# Designing a nanobody against a bacterial aldoketomutase

The target is a bacterial aldoketomutase, with this sequence: MKYLHAMIRTNKIDDTLFFYCELMGLKLLRKKDSEAGRFSLYFLATHDGAPEIEVTHNWDEKEYSNGDNFGHFAFSVDNIYEQCEKFMQAGVDILRPPRDGYMAFVKDPNNISIELLQDGERLEPIEPWISMKSIGTW

The starting nanobody, numbered sequentially along its chain like the target, is: QVQLQESGGGLVQAGGSLRLSCAGSGRTSDLDRMAWFRQAPGKEREFVSSIFWELGVTVYRDSVKGRFTIARDNAANAVYLQMNSLKPEDTAVYYCAADLRNSYGYYWGQGTQVTVSS

Computed backbone of the complex, before any changes:
């Protein structure tokens, strides 16, 4: 058995591709369109052969909510401070900052929680991260 | 490695148009996407638009959507940015960037100046 992908829906496809591809560095491995079904599927991954996020974009505009059930995706990152700085520069709020040099939370444009974990050993705790306050819920 | 060279910048009046070009050389067979970024004086470099190389999918920052069009020419290893209805806020150095499927980070061009006078 191999874990292949998890699927999410979006009515904000441009923002979603920007978040996962431009800010997080994911690659767009393939796309499938259905004229009959009036949707597009975008398959994103960190590299070829990795587990994927399937982003479903229905062409007919629709609002989605996550309810209380769905949790988060988690990604290992090379440098959590650099990744969080990149998010901040793009206007993404750091909900749980990496005060410990190890773990942070943000949300994607669809209000889906994203956990970031420092690859390898935690980084040395430094400012401004040590003093940065959490905001909201994740 | 990928090497990138921008051209087409210049001075234009508000409401005018410019077309930027970026020629890529080197190993372009494993490109994931090419992109345009810009940096205004005293500001951070910001994303403008990207095109996924093989699939042709485009992404635009909201502030340029409907005014700018990114296009690719696979045979020429080139990406273009058609900029219409230019505003003074579009004044910046524009950078071409390339991301490979199996590497981290962008390869960057040297930039081309775009100045929009009011």

All structures and all changes in binding described here are computed predictions, not measurements.

Candidate 1. Changing tyrosine 104 to histidine in the binder's CDR3 is expected to give a stronger binder than the starting design. The tyrosine only grazes target Asp78, and the histidine finds no steady partner, while binder Val57 loses contact with target Lys31. These contacts do not explain the gain. The candidate becomes the incumbent, the design on which further edits are made and against which they are judged.

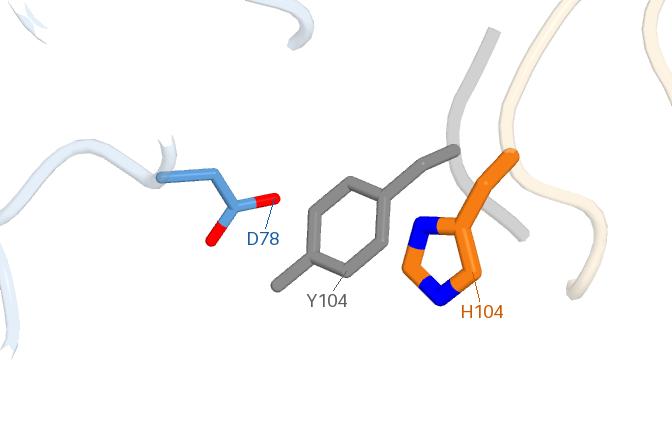
Tyrosine 104 to histidine near target Asp78, with the old side chain in gray, the new one in orange and the target in blue. Only one of the repeated predictions is pictured each time, with dashes for its possible hydrogen bonds; the discussion ignores those that don't recur across predictions.

Candidate 2. Arginine 33 to lysine in CDR1, together with valine 57 to methionine in CDR2, is predicted to destabilize the complex greatly. The arginine forms a salt bridge with target Glu22 and a hydrogen bond to the backbone of target Cys21, whereas the lysine here merely brushes both. The methionine keeps the valine's packing on target Tyr42 but trades Leu28 for Lys31. Either edit could be responsible, and neither is kept.

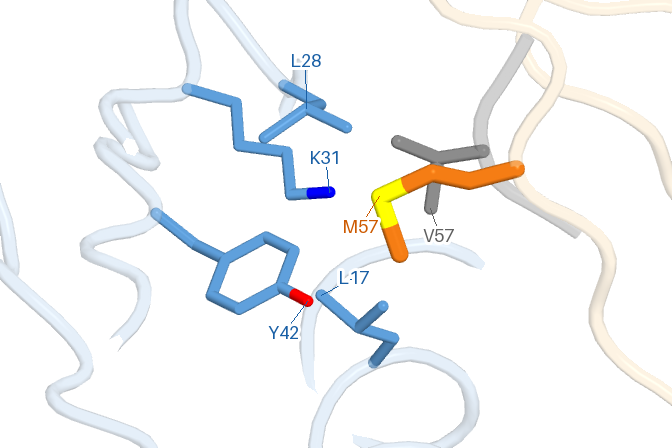
Valine 57 to methionine among target Leu17, Leu28, Lys31 and Tyr42.

Candidate 3. For tyrosine 106 to phenylalanine in CDR3, the predicted effect is strongly negative. The tyrosine packs against target Glu22 and hydrogen-bonds to it, while the phenylalanine hardly reaches it. The two side chains differ only by a hydroxyl, so that group's bond to the carboxylate is probably important. Tyr106 stays.

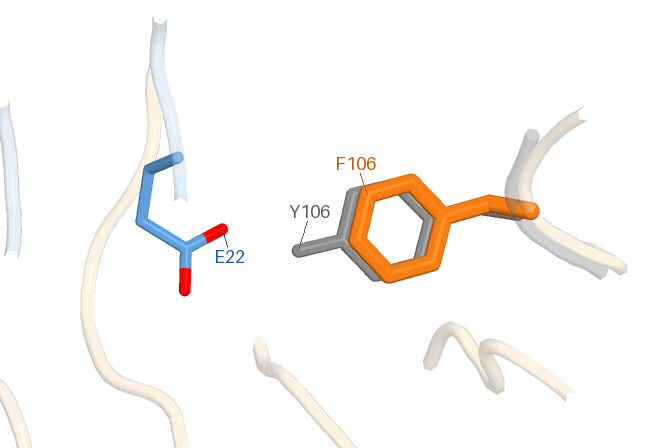
Tyrosine 106 to phenylalanine beside target Glu22.

Candidate 4. With arginine 33 to histidine and phenylalanine 52 to methionine in CDR2, the nanobody is expected to be a much weaker binder. It cannot be placed on the target with confidence, so its contacts are unknown. Histidine, short and mostly neutral, is plausibly a poor salt-bridge partner for target Glu22, and methionine lacks the ring that rests on target Cys21 and Leu28. The two effects cannot be separated, and the incumbent stands.

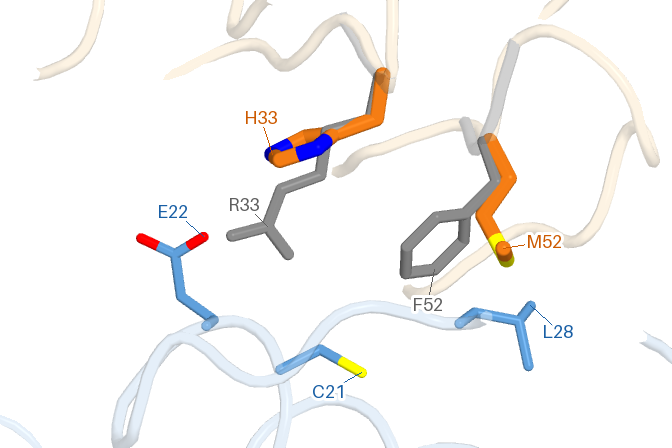
Arginine 33 to histidine and phenylalanine 52 to methionine, laid onto the incumbent's pose near target Cys21, Glu22 and Leu28.

Candidate 5. Two CDR3 edits, arginine 101 to tyrosine and serine 103 to alanine, are predicted to destabilize the complex. The arginine's salt bridge with target Asp48 gives way to tyrosine packing on Asp48 and Lys27, plus a backbone hydrogen bond to Lys27. Serine and alanine alike only skim Lys27. The contacts do not show which edit is costly, and both are dropped.

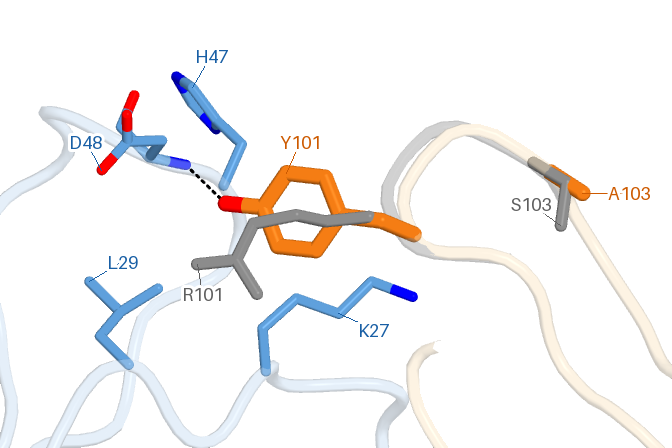
Arginine 101 to tyrosine and serine 103 to alanine, with target Lys27, Leu29, His47 and Asp48.

Candidate 6. Phenylalanine 52 to tryptophan has a positive predicted effect. Both rings pack on target Cys21 and Leu28, where a helix lies beside a strand, and the larger indole may cover this nonpolar patch more fully. The gain comes even though binder Arg33 loses its contacts with Cys21. This is the new incumbent.

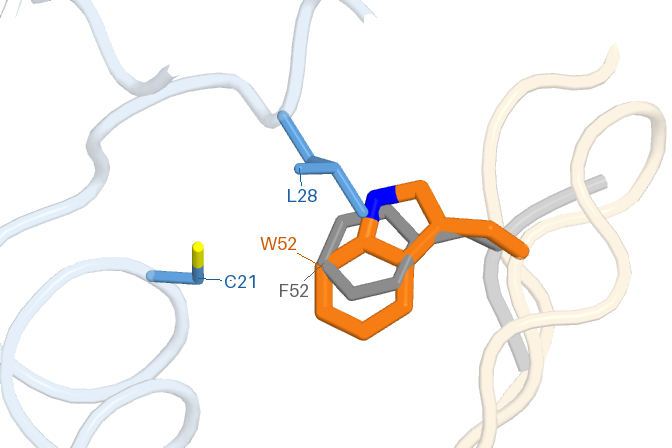
Phenylalanine 52 to tryptophan against target Cys21 and Leu28.

Candidate 7. Valine 59 to threonine in CDR2 is expected to make a far weaker binder. The valine packs on Leu17 and Phe18 of the target helix. The threonine retains only Leu17, and binder Arg61 also comes away from Phe18. Because the shapes are so similar, the likely cost is a polar hydroxyl placed against a hydrophobic surface. The valine is retained.

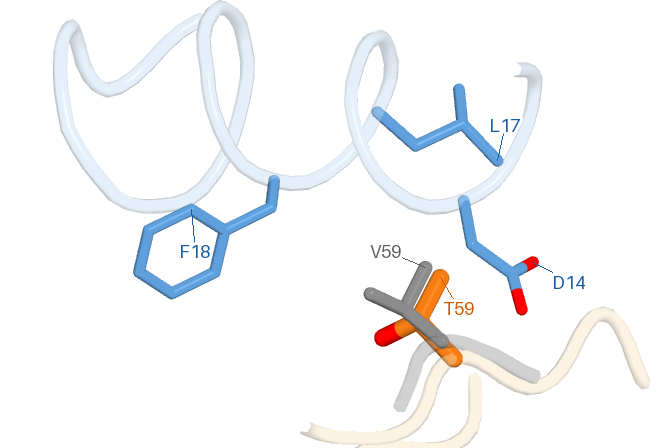
Valine 59 to threonine beside target Asp14, Leu17 and Phe18.

Candidate 8. A large destabilization of the complex is predicted for valine 57 to leucine. The valine nestles against target Leu28, Lys31 and Tyr42, but with leucine no reliable binding arrangement emerges. Both residues are hydrophobic, which suggests that this site needs a compact shape. That reading also fits the methionine of candidate 2. The edit is discarded.

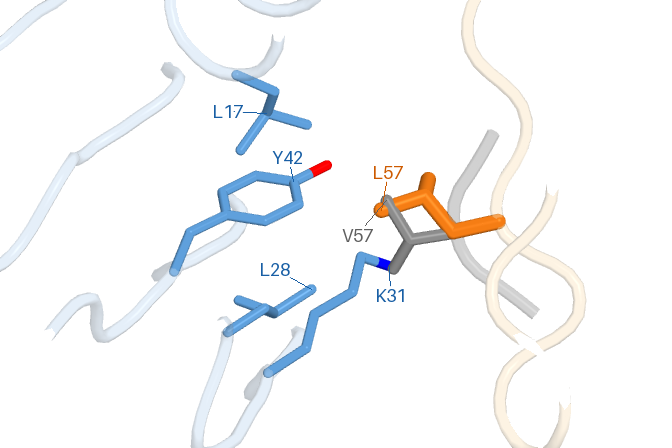
Valine 57 to leucine among target Leu17, Leu28, Lys31 and Tyr42.

Candidate 9. The predicted effect of leucine 55 to tyrosine in CDR2 is strongly negative. The leucine lies on target Leu28 and Arg30, whereas the tyrosine leaves Leu28 for Arg30 and Lys31. Elsewhere the binder gains contacts with target Lys27 and Glu22, but its framework residues Phe37, Tyr60 and Arg61 lose their holds on the target helix. The bulky ring may be shifting the whole binder, and the incumbent keeps its leucine.

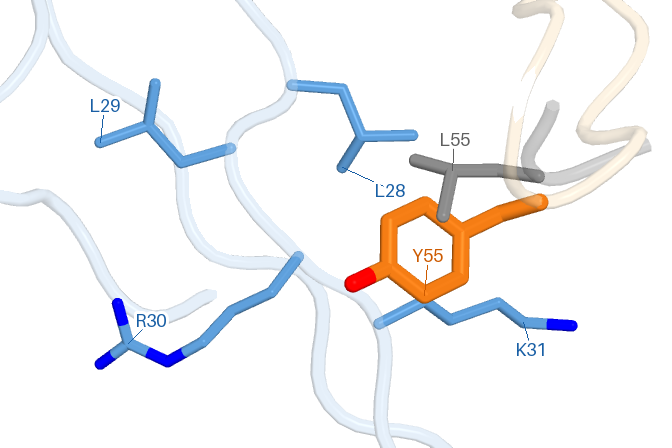
Leucine 55 to tyrosine along target Leu28, Leu29, Arg30 and Lys31.

Candidate 10. Combining valine 57 to aspartate with leucine 100 to threonine in CDR3 is expected to give a much weaker binder. The model finds no trustworthy placement for it. In the incumbent, Leu100 only grazes target Lys27, while Val57 packs on three target side chains. A charge pressed against target Leu28 and Tyr42 is therefore the likelier problem, though it is not tested alone. Neither edit is carried forward.

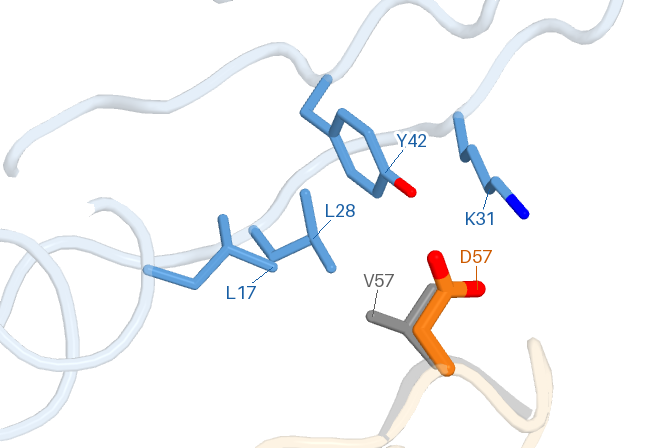
Valine 57 to aspartate, laid onto the incumbent's pose among target Leu17, Leu28, Lys31 and Tyr42.

Candidate 11. On its own, arginine 33 to glycine is predicted to destabilize the complex severely. Glycine has no side chain to continue the salt bridge with target Glu22, and the binder's position becomes uncertain. A long, positively charged residue seems to be needed here, although glycine may also loosen the loop. The incumbent is unchanged.

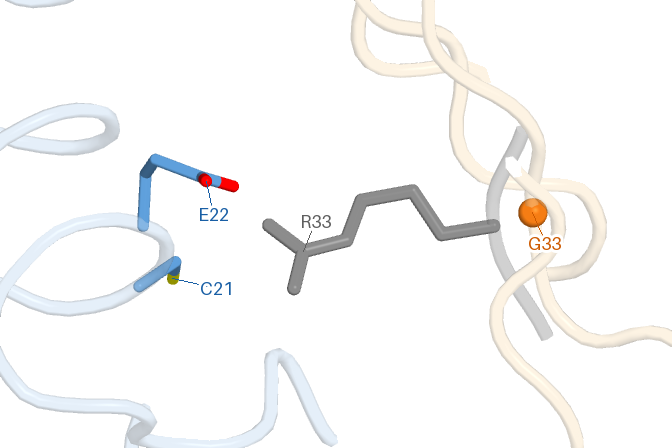
Arginine 33 to glycine, laid onto the incumbent's pose near target Cys21 and Glu22.

Candidate 12. Arginine 33 to lysine, leucine 55 to valine and arginine 101 to phenylalanine together have a negative predicted effect. This time the lysine preserves the salt bridge with target Glu22. The shorter valine, however, loses target Arg30 and scarcely reaches Leu28, and the phenylalanine gives up a salt bridge with target Asp48 and a backbone hydrogen bond to Lys27. No single edit can be blamed, and the set is dropped.

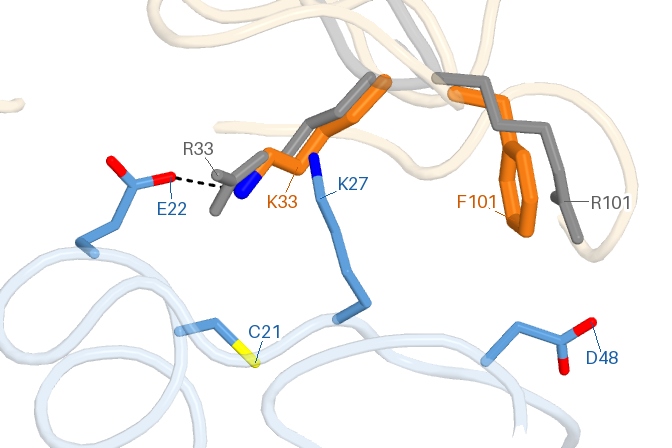
Arginine 33 to lysine and arginine 101 to phenylalanine, with target Cys21, Glu22, Lys27 and Asp48.

Candidate 13. With aspartate 32 to serine in CDR1, a weaker binder is expected. The aspartate only brushes target Lys27, and the serine makes no lasting contact. Binder Arg33 now sits close to the like-charged Lys27, and several framework contacts with the target helix disappear, despite new hydrogen bonds to Cys21 and Glu22. The aspartate may help by offsetting the nearby positive charges, and it stays.

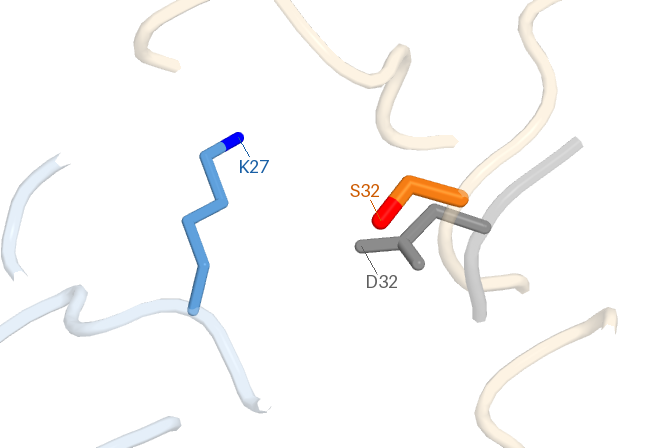
Aspartate 32 to serine near target Lys27.

Candidate 14. Leucine 31 to isoleucine and arginine 33 to lysine, both in CDR1, are predicted to stabilize the complex. Neither residue at position 31 touches the target steadily, and the lysine maintains the salt bridge with target Glu22. Binder Ser103 gains a backbone hydrogen bond to target Lys27, while binder Phe37 leaves Glu22. Lysine evidently can serve at position 33, but the credit belongs to the pair, and both edits enter the incumbent.

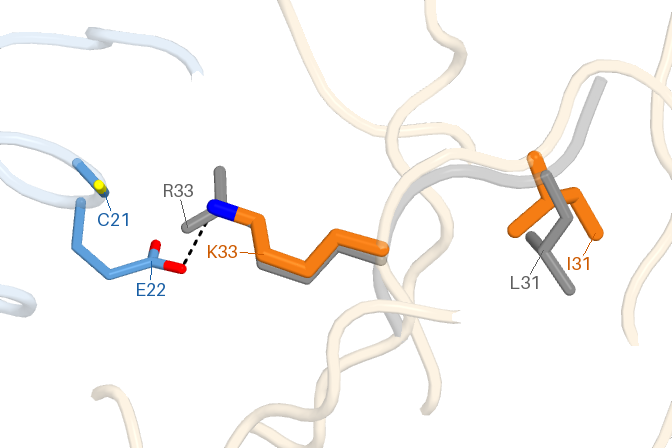
Leucine 31 to isoleucine and arginine 33 to lysine, with target Cys21 and Glu22.

Candidate 15. For arginine 101 to tyrosine with serine 103 to glycine, the predicted effect is negative. The arginine by now only skims target Lys27, and the tyrosine makes a backbone hydrogen bond to it. The glycine, though, loses the serine's backbone bond to the same residue, perhaps because the loop is more flexible. As in candidate 5, the two positions are confounded, and the incumbent holds.

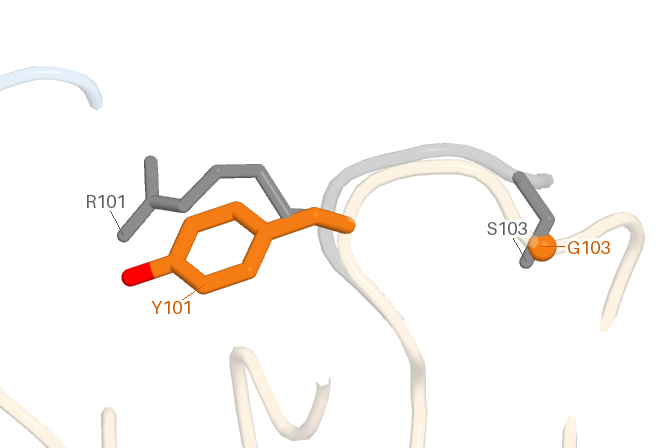
Arginine 101 to tyrosine and serine 103 to glycine, with no target residue close enough to be drawn.

Candidate 16. Tryptophan 53 to leucine in CDR2, with aspartate 99 to methionine and arginine 101 to tyrosine in CDR3, is expected to yield a stronger binder. Position 53 has no steady target contact before or after, position 101 still only grazes target Lys27, and the methionine gives up the aspartate's salt bridge to Lys27. The contacts offer no explanation for the gain. Since Tyr101 is tolerated here, suspicion in candidates 5 and 15 shifts toward the loss of Ser103. All three edits are carried forward.

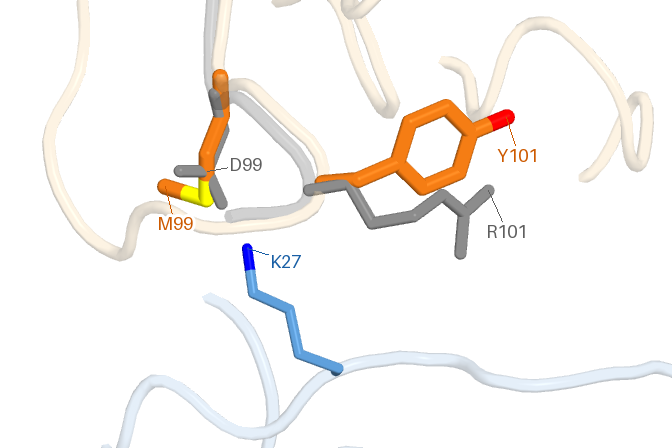
Aspartate 99 to methionine and arginine 101 to tyrosine near target Lys27.

Candidate 17. Methionine 99 to tyrosine is predicted to destabilize the complex. The methionine lightly touches target Lys27, while the tyrosine has no steady partner. Binder Tyr101 now packs on Lys27, but Leu100 and Ser103 lose their backbone hydrogen bonds to it, and binder Arg61 loses a salt bridge with target Asp15. The ring probably disturbs the shape of CDR3, and the edit is not kept.

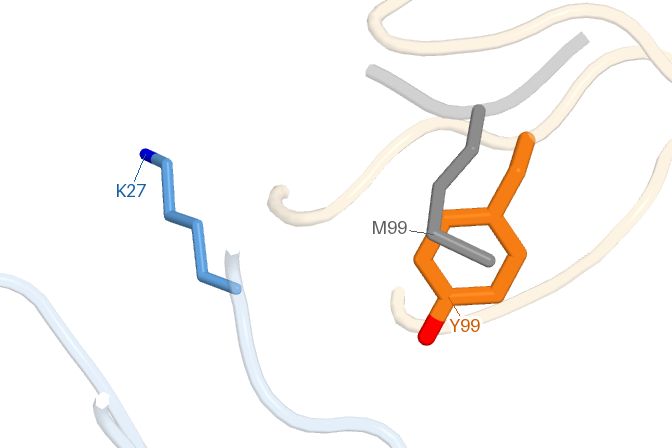
Methionine 99 to tyrosine near target Lys27.

The best design overall is candidate 16, which has a confidently modelled interface and is expected to be a much stronger binder than the start. It carries Ile31, Lys33, Trp52, Leu53, Met99, Tyr101 and His104.

Its sequence is: QVQLQESGGGLVQAGGSLRLSCAGSGRTSDIDKMAWFRQAPGKEREFVSSIWLELGVTVYRDSVKGRFTIARDNAANAVYLQMNSLKPEDTAVYYCAAMLYNSHGYYWGQGTQVTVSS

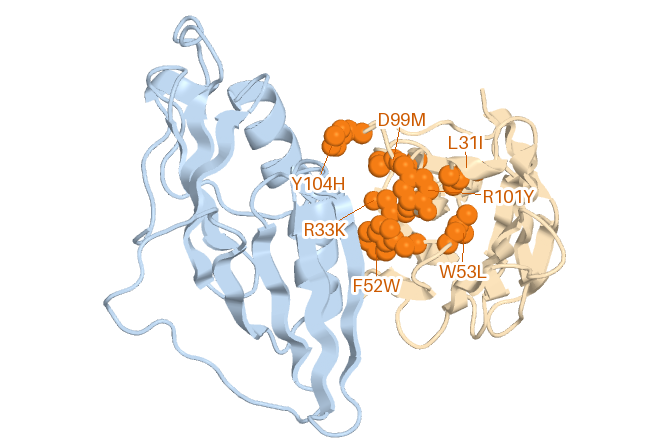
The whole final complex, with the target in pale blue, the binder in pale orange and the side chains that differ from the start as orange spheres.

The predictions favor a binder that meets target Glu22 with both a long positive side chain at position 33, lysine or arginine, and the hydroxyl of Tyr106. They also favor well-fitted hydrophobic residues in CDR2: tryptophan at 52 on target Cys21 and Leu28, leucine at 55 on Leu28 and Arg30, a compact valine at 57 on Leu28, Lys31 and Tyr42, and a nonpolar valine at 59 on Leu17.

In the final model, the binder's Leu100 and Ser103 make backbone hydrogen bonds to target Lys27, and its His104 now hydrogen-bonds to the backbone of target Gly25 and Thr46. The binder's framework adds support that no edit tests directly: Phe47 packs on target Phe18 and Glu22, while Arg61 and Lys65 pair with target Asp15 and Asp14.

The predictions argue against removing either partner of target Glu22, enlarging binder position 55 or 57, adding polarity at 59, replacing Asp32 with serine or placing tyrosine at 99. Less certainly, they favor leaving Ser103 alone and keeping charge away from position 57.